Q: How can a small binder grip a helical surface where greasy side chains lie among acids and bases? It has to cover the former without leaving the latter buried and unpaired. Our target is a four helix bundle protein from Pseudomonadota.

Target sequence: MSGFGNYARRAKEIEREIFLRGLALGVDWDDPIRLRALARHALSCKPGCVDSLFRSALSEDKLTAELFALSELMLHTMRQSAQIDVNTSAGKTWKAFGRALYQEAELLAQSKG

The starting minibinder, 63 residues long: MSIYELMPEMYEILEKIAEKKGANPAKVYIFLYRFLRFLERKGDKADKEDFESFIEEFSKAID

A: That design meets the target with its first two helices. All structures and binding effects here are computed predictions, not experimental measurements.

Q: The first round is M7F+E40R, one change on each of those helices. What happens?

A: Predicted affinity falls sharply. Binder Met7 originally rests on target His76, while binder Glu40 has no steady partner. The variant cannot be placed reliably, so contacts offer no explanation. The starting design remains the current lead.

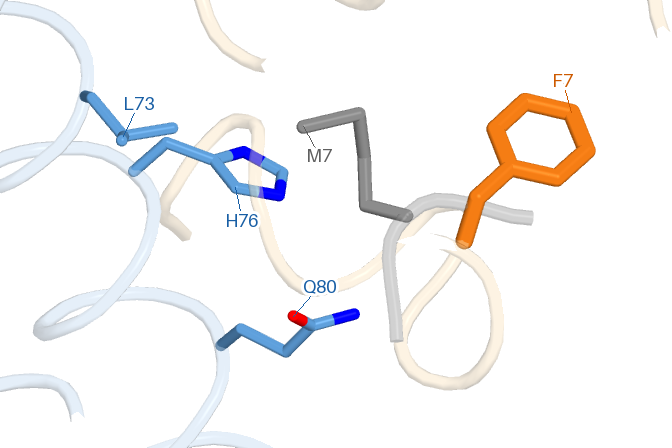
M7F overlaid on the earlier pose near target Leu73, His76 and Gln80, with the old side chain gray, the new orange and target residues blue. These views use one predicted model apiece and draw its polar contacts as dashes; the text counts only contacts that most of the models share.

Q: What about M7T+Y29D?

A: This pair is predicted to weaken binding greatly, leaving no dependable pose. Binder Tyr29, on helix 2, hydrogen-bonds to target Glu13 and covers Ile14 and Leu73. A short, charged aspartate probably suits that greasy patch poorly, though Thr7 may contribute.

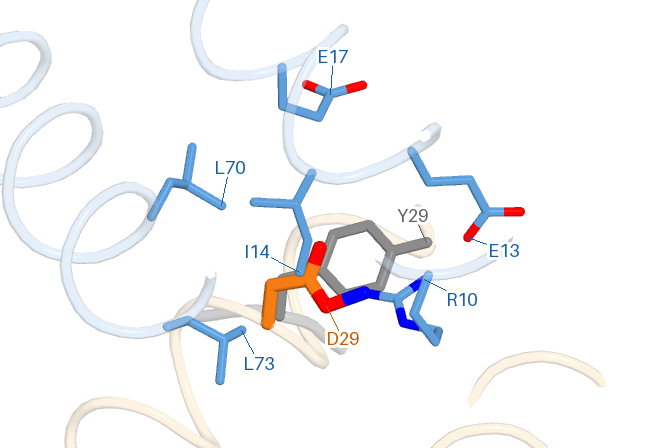
Y29D beside target Glu13, Ile14 and Leu73.

Q: And Y4N+P8D, early in helix 1?

A: Predicted affinity rises, and this becomes the current lead. Binder Tyr4 lay against target His76, Gln80 and Gln83; Asn4 stays on Gln80 and hydrogen-bonds to Gln83. Where binder Pro8 simply touched Gln80, Asp8 hydrogen-bonds to target Tyr7 and Gln80 and forms a salt bridge with Arg10. Binder Arg37 also pairs with target Glu72. The richer polar network plausibly explains the gain.

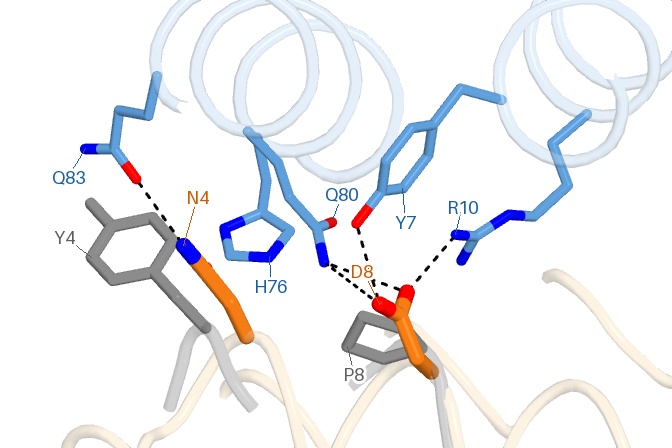
Y4N+P8D with target Tyr7, Arg10, Gln80 and Gln83.

Q: How does N4S+L14F+A26S compare?

A: Predicted affinity hardly moves, so the current lead stays. Binder Ser4 hydrogen-bonds to target Gln80 instead of Gln83, and Ser26 only grazes target Glu17, where alanine sat snugly. Binder position 14 finds no lasting partner either way.

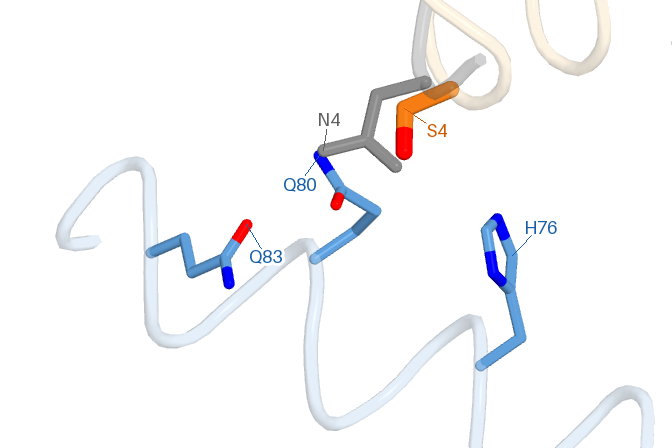
N4S near target His76, Gln80 and Gln83.

Q: What comes of M7F+E15K+E57K?

A: Binding is predicted to weaken, and the changes are dropped. Binder Phe7 presses on target Leu73 and His76, which Met7 only brushes in the current lead. Reversing the charge at binder position 15 trades a salt bridge with target Arg9 for one with Glu13, while Lys57, on helix 3, engages nothing. Binder Arg37 loses target Glu72, but the contacts do not clearly explain the decline.

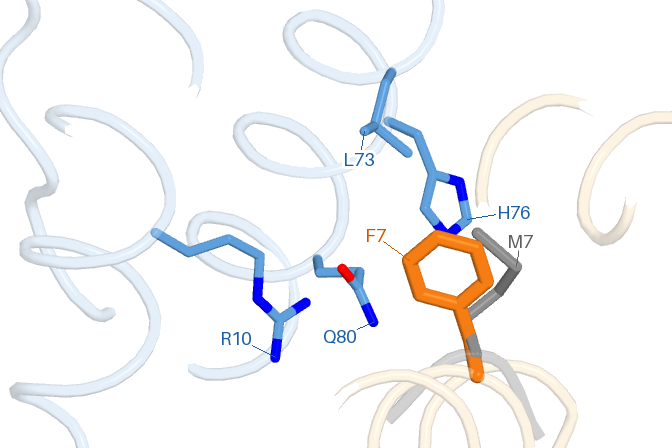
M7F among target Arg10, Leu73 and His76.

Q: Suppose helix 2 gets Y29R+Y33M?

A: Predicted affinity falls steeply, with no trustworthy pose. Both binder rings covered nonpolar surface: Tyr29 on target Ile14 and Leu73, Tyr33 on target Val50 and Ala69. Replacing them with flexible chains, one charged, may undo that cover.

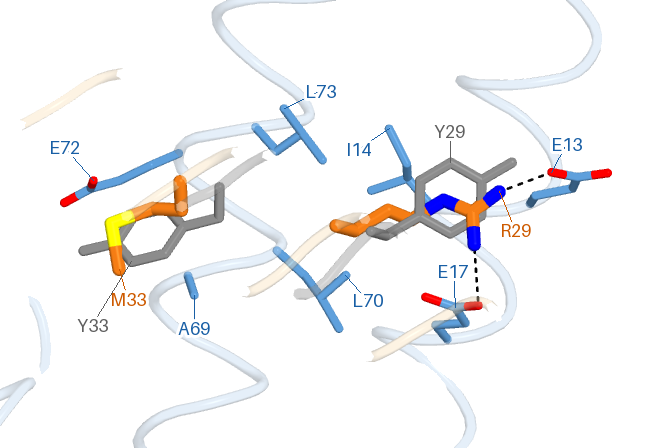
Y29R+Y33M facing target Ile14, Ala69, Glu72 and Leu73.

Q: How about M7F+E15K+I30F?

A: It is predicted to weaken binding. Binder Phe7 again reaches target Leu73 and His76, and Lys15 pairs with target Glu13. On helix 2, binder Ile30 fits against target Phe54, Glu66 and Leu70, whereas Phe30 keeps only Phe54. The rigid ring may fit less well, although this round does not isolate it.

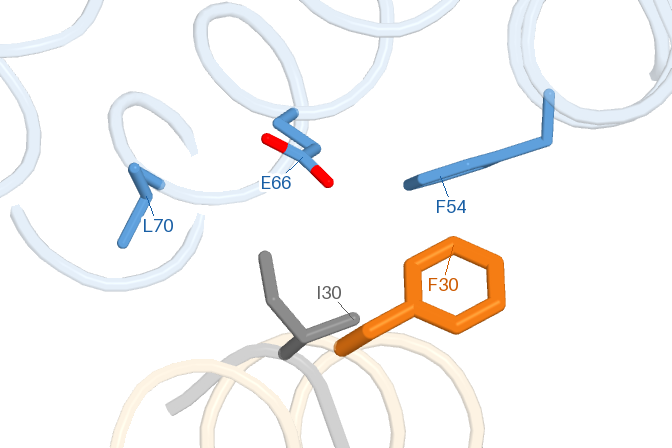
I30F beside target Phe54, Glu66 and Leu70.

Q: What do the smaller side chains of M7G+L32V do?

A: Predicted affinity falls a long way. Binder Gly7 gives up methionine's light touch on target Leu73 and His76, and Val32 scarcely reaches Leu73, which leucine covered. Lost packing is a likely cause, and glycine may also loosen helix 1.

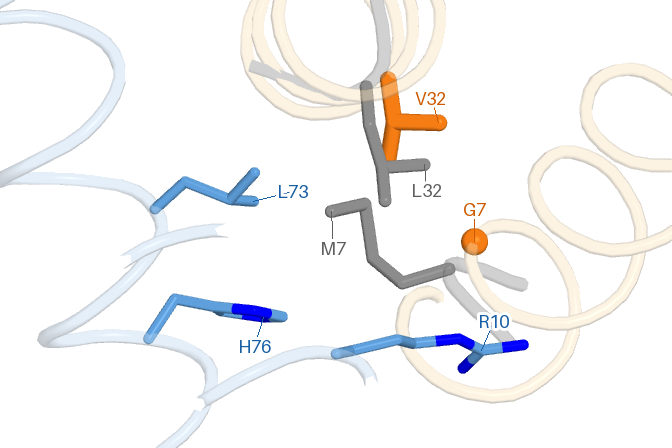
M7G+L32V near target Arg10, Leu73 and His76.

Q: And E15Q+A26Y+L36F?

A: Here predicted affinity falls. Binder Gln15 replaces the salt bridge to target Arg9 with a hydrogen bond to Glu13. Binder Tyr26 reaches target Arg21 and Glu66 instead of Glu17, and Phe36, like leucine, lies on target His76. Binder Asp8 and Arg37 lose some packing, but no single contact accounts for the result.

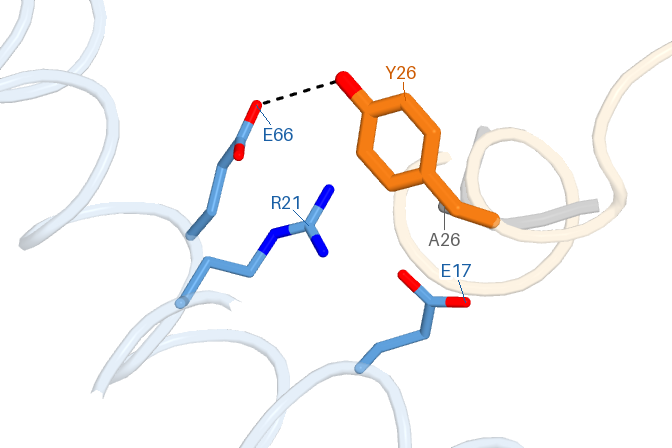
A26Y with target Glu17, Arg21 and Glu66.

Q: Where does N4L+Y29Q+R37D land?

A: It is predicted to weaken binding severely, and its placement is uncertain. Binder Leu4 cannot make asparagine's hydrogen bond to target Gln83, Gln29 brings an amide to a greasy patch, and Asp37 puts an acid where arginine paired with target Glu72. Any of these could matter.

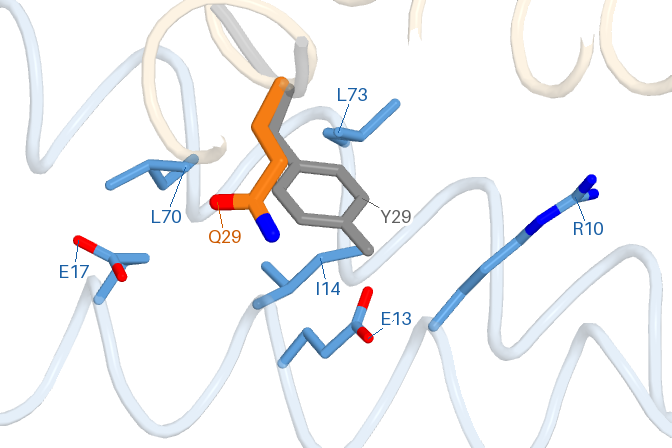
Y29Q among target Glu13, Ile14, Leu70 and Leu73.

Q: What about M7F+Y11E+E15K+E19K, all on helix 1?

A: Predicted affinity is essentially level, so none is kept. Binder Tyr11 lay against target Asn6 and Arg10 and hydrogen-bonded to Arg9; Glu11 hydrogen-bonds to Asn6 and makes a salt bridge with Arg10. Binder Phe7 contacts target Arg10, Leu73 and His76, Lys15 pairs with target Glu13, and Lys19 stays unengaged. The charges look complementary, yet bring no clear gain.

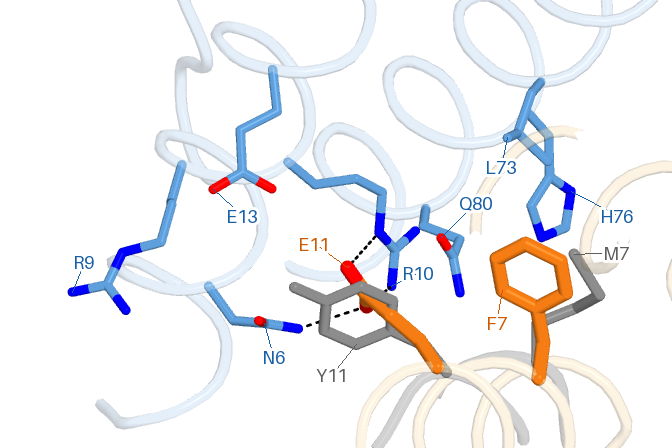
M7F+Y11E near target Asn6, Arg10, Leu73 and His76.

Q: How does Y29L+E40R+E49K fare?

A: It is predicted to strengthen binding and becomes the current lead. Binder Leu29 gives up tyrosine's hydrogen bond but adds target Leu70 to its contacts with Ile14 and Leu73. Binder Glu40 sat near the like charge of target Glu72; Arg40 makes a salt bridge there, despite nearby target Arg79. Binder Arg37 switches to target Asp51, and Lys49 has no partner. Both nonpolar fit and charge pairing may help.

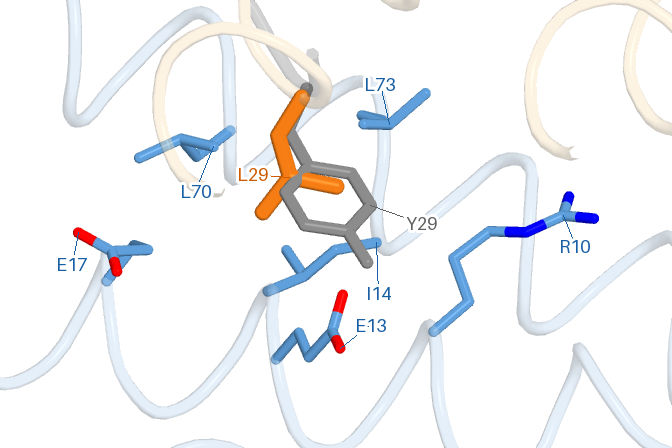
Y29L among target Glu13, Ile14, Leu70 and Leu73.

Q: What follows from N4T+D8K+E12S+L32K?

A: A large fall in predicted affinity, with no reliable pose. Binder Lys8 puts a positive charge where aspartate paired with target Arg10, and Lys32 puts another where leucine covered target Leu73. Both look unfavorable, but cannot be separated from the loss of binder Asn4, a hydrogen-bonding residue, or the peripheral Glu12.

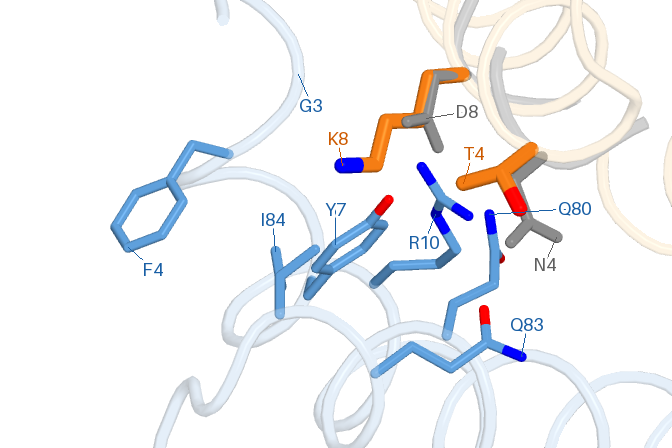
N4T+D8K overlaid on the earlier pose near target Tyr7, Arg10, Gln80 and Gln83.

Q: And N4Y+R37A?

A: Binding is predicted to weaken markedly. Binder Tyr4 lies on target His76 and Gln80 but lacks the hydrogen bonds Asn4 made to those residues and Gln83. Binder Ala37 loses arginine's contact with target Pro47 and its salt bridge to Asp51. Removing polar links from both helices probably explains the cost.

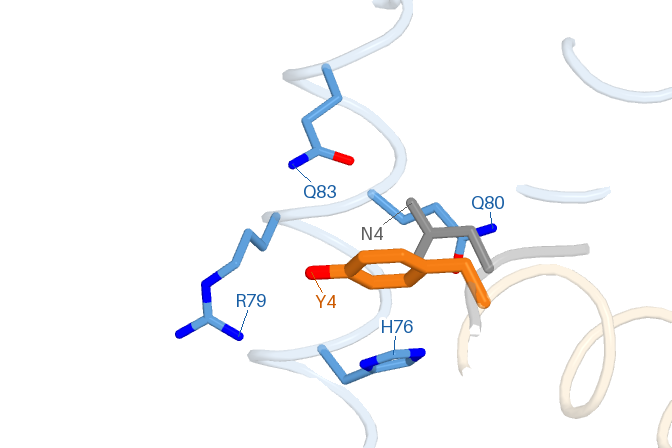
N4Y beside target His76, Gln80 and Gln83.

Q: What does D8S+L32K+L36G give?

A: Predicted affinity falls heavily, and no convincing pose emerges. Binder Ser8 cannot keep the salt bridge to target Arg10, while the two binder leucines that covered target Leu73 and His76 are gone. Lys32 has now appeared in two large declines, though never alone.

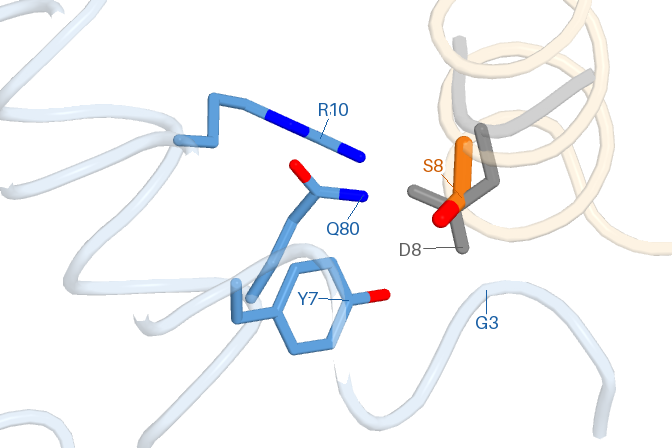
D8S overlaid on the earlier pose near target Tyr7, Arg10 and Gln80.

Q: How about M7F+Y11E+E15K+P25L?

A: Predicted affinity rises, making this the current lead. Binder Phe7 settles against target Arg10, Leu73 and His76, where methionine made only glancing contact. Binder Glu11 pairs with Arg10, though it sits near target Glu13, and Lys15 turns a like-charge approach to Glu13 into a salt bridge. Binder Leu25 leans on Glu13 too, whereas proline had no steady contact. The three helix 1 changes gave no gain alongside E19K, so Leu25 or the updated helix 2 may make the difference.

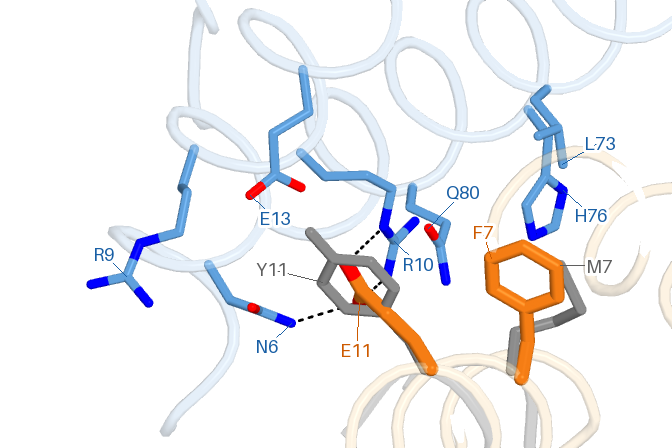
M7F+Y11E with target Arg10, Glu13, Leu73 and His76.

Q: What is the effect of A26T+I30M?

A: Predicted binding stays about the same, and the current lead stands. Binder Thr26 hydrogen-bonds to target Glu17, which alanine only skimmed, and Met30 adds target Ala69 to isoleucine's contacts. Binder Leu32 loses target Leu73, perhaps offsetting those additions.

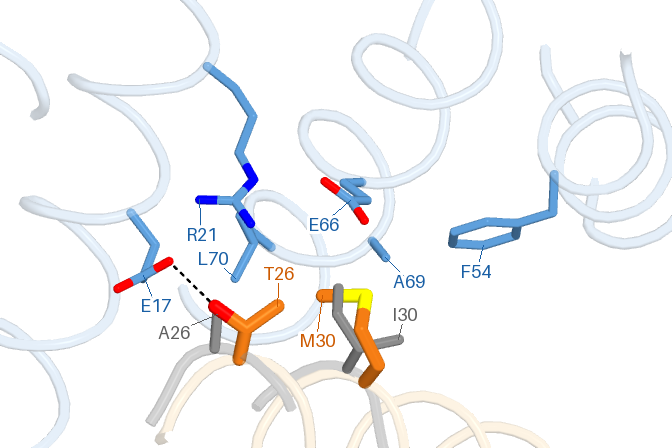
A26T+I30M near target Glu17, Phe54, Ala69 and Leu70.

Q: And K16E+N24S?

A: Predicted affinity holds roughly steady, and neither change is kept. Binder position 16, on helix 1, and position 24, in the following loop, make no lasting target contact before or after, which fits that outcome.

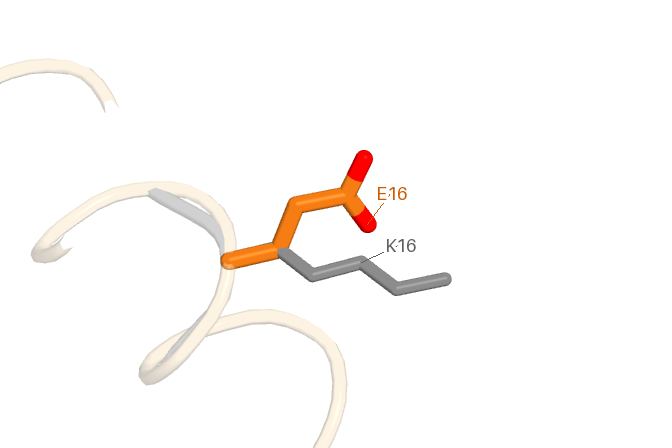
K16E, with no target residue close enough to be drawn.

Q: Which design comes out best overall?

A: The one combining Y4N+P8D, Y29L+E40R+E49K and M7F+Y11E+E15K+P25L. Its predicted affinity is far above that of the start, and its interface is modelled with confidence.

Its sequence: MSINELFDEMEEILKKIAEKKGANLAKVLIFLYRFLRFLRRKGDKADKKDFESFIEEFSKAID

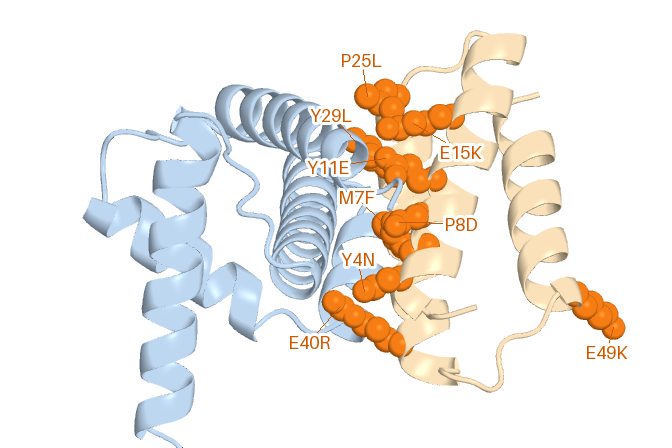
The whole final complex, with the target pale blue, the binder pale orange and side chains that differ from the start as orange spheres.

Q: So what does this target want from a binder?

A: The predictions favor a nonpolar center, though every round combines changes, so individual preferences are inferences. On helix 2, aliphatic Leu29, Ile30, Leu32 and Leu36 cover target Ile14, Phe54, Leu70, Leu73 and His76. Binder Phe7 and Tyr33 extend that cover with rings, and Leu25 adds an edge contact.

Around it, they favor matched polar partners: binder Asn4 hydrogen-bonding to target Gln83, acids at binder positions 8 and 11 for target Arg10, and bases at binder positions 15, 37 and 40 for target Glu13, Asp51 and Glu72, respectively.

They disfavor binders with charged or strongly polar residues at 29 or 32, a ring at 30, trimmed side chains at 7, 32 or 36, or broken salt bridges at 8 and 37.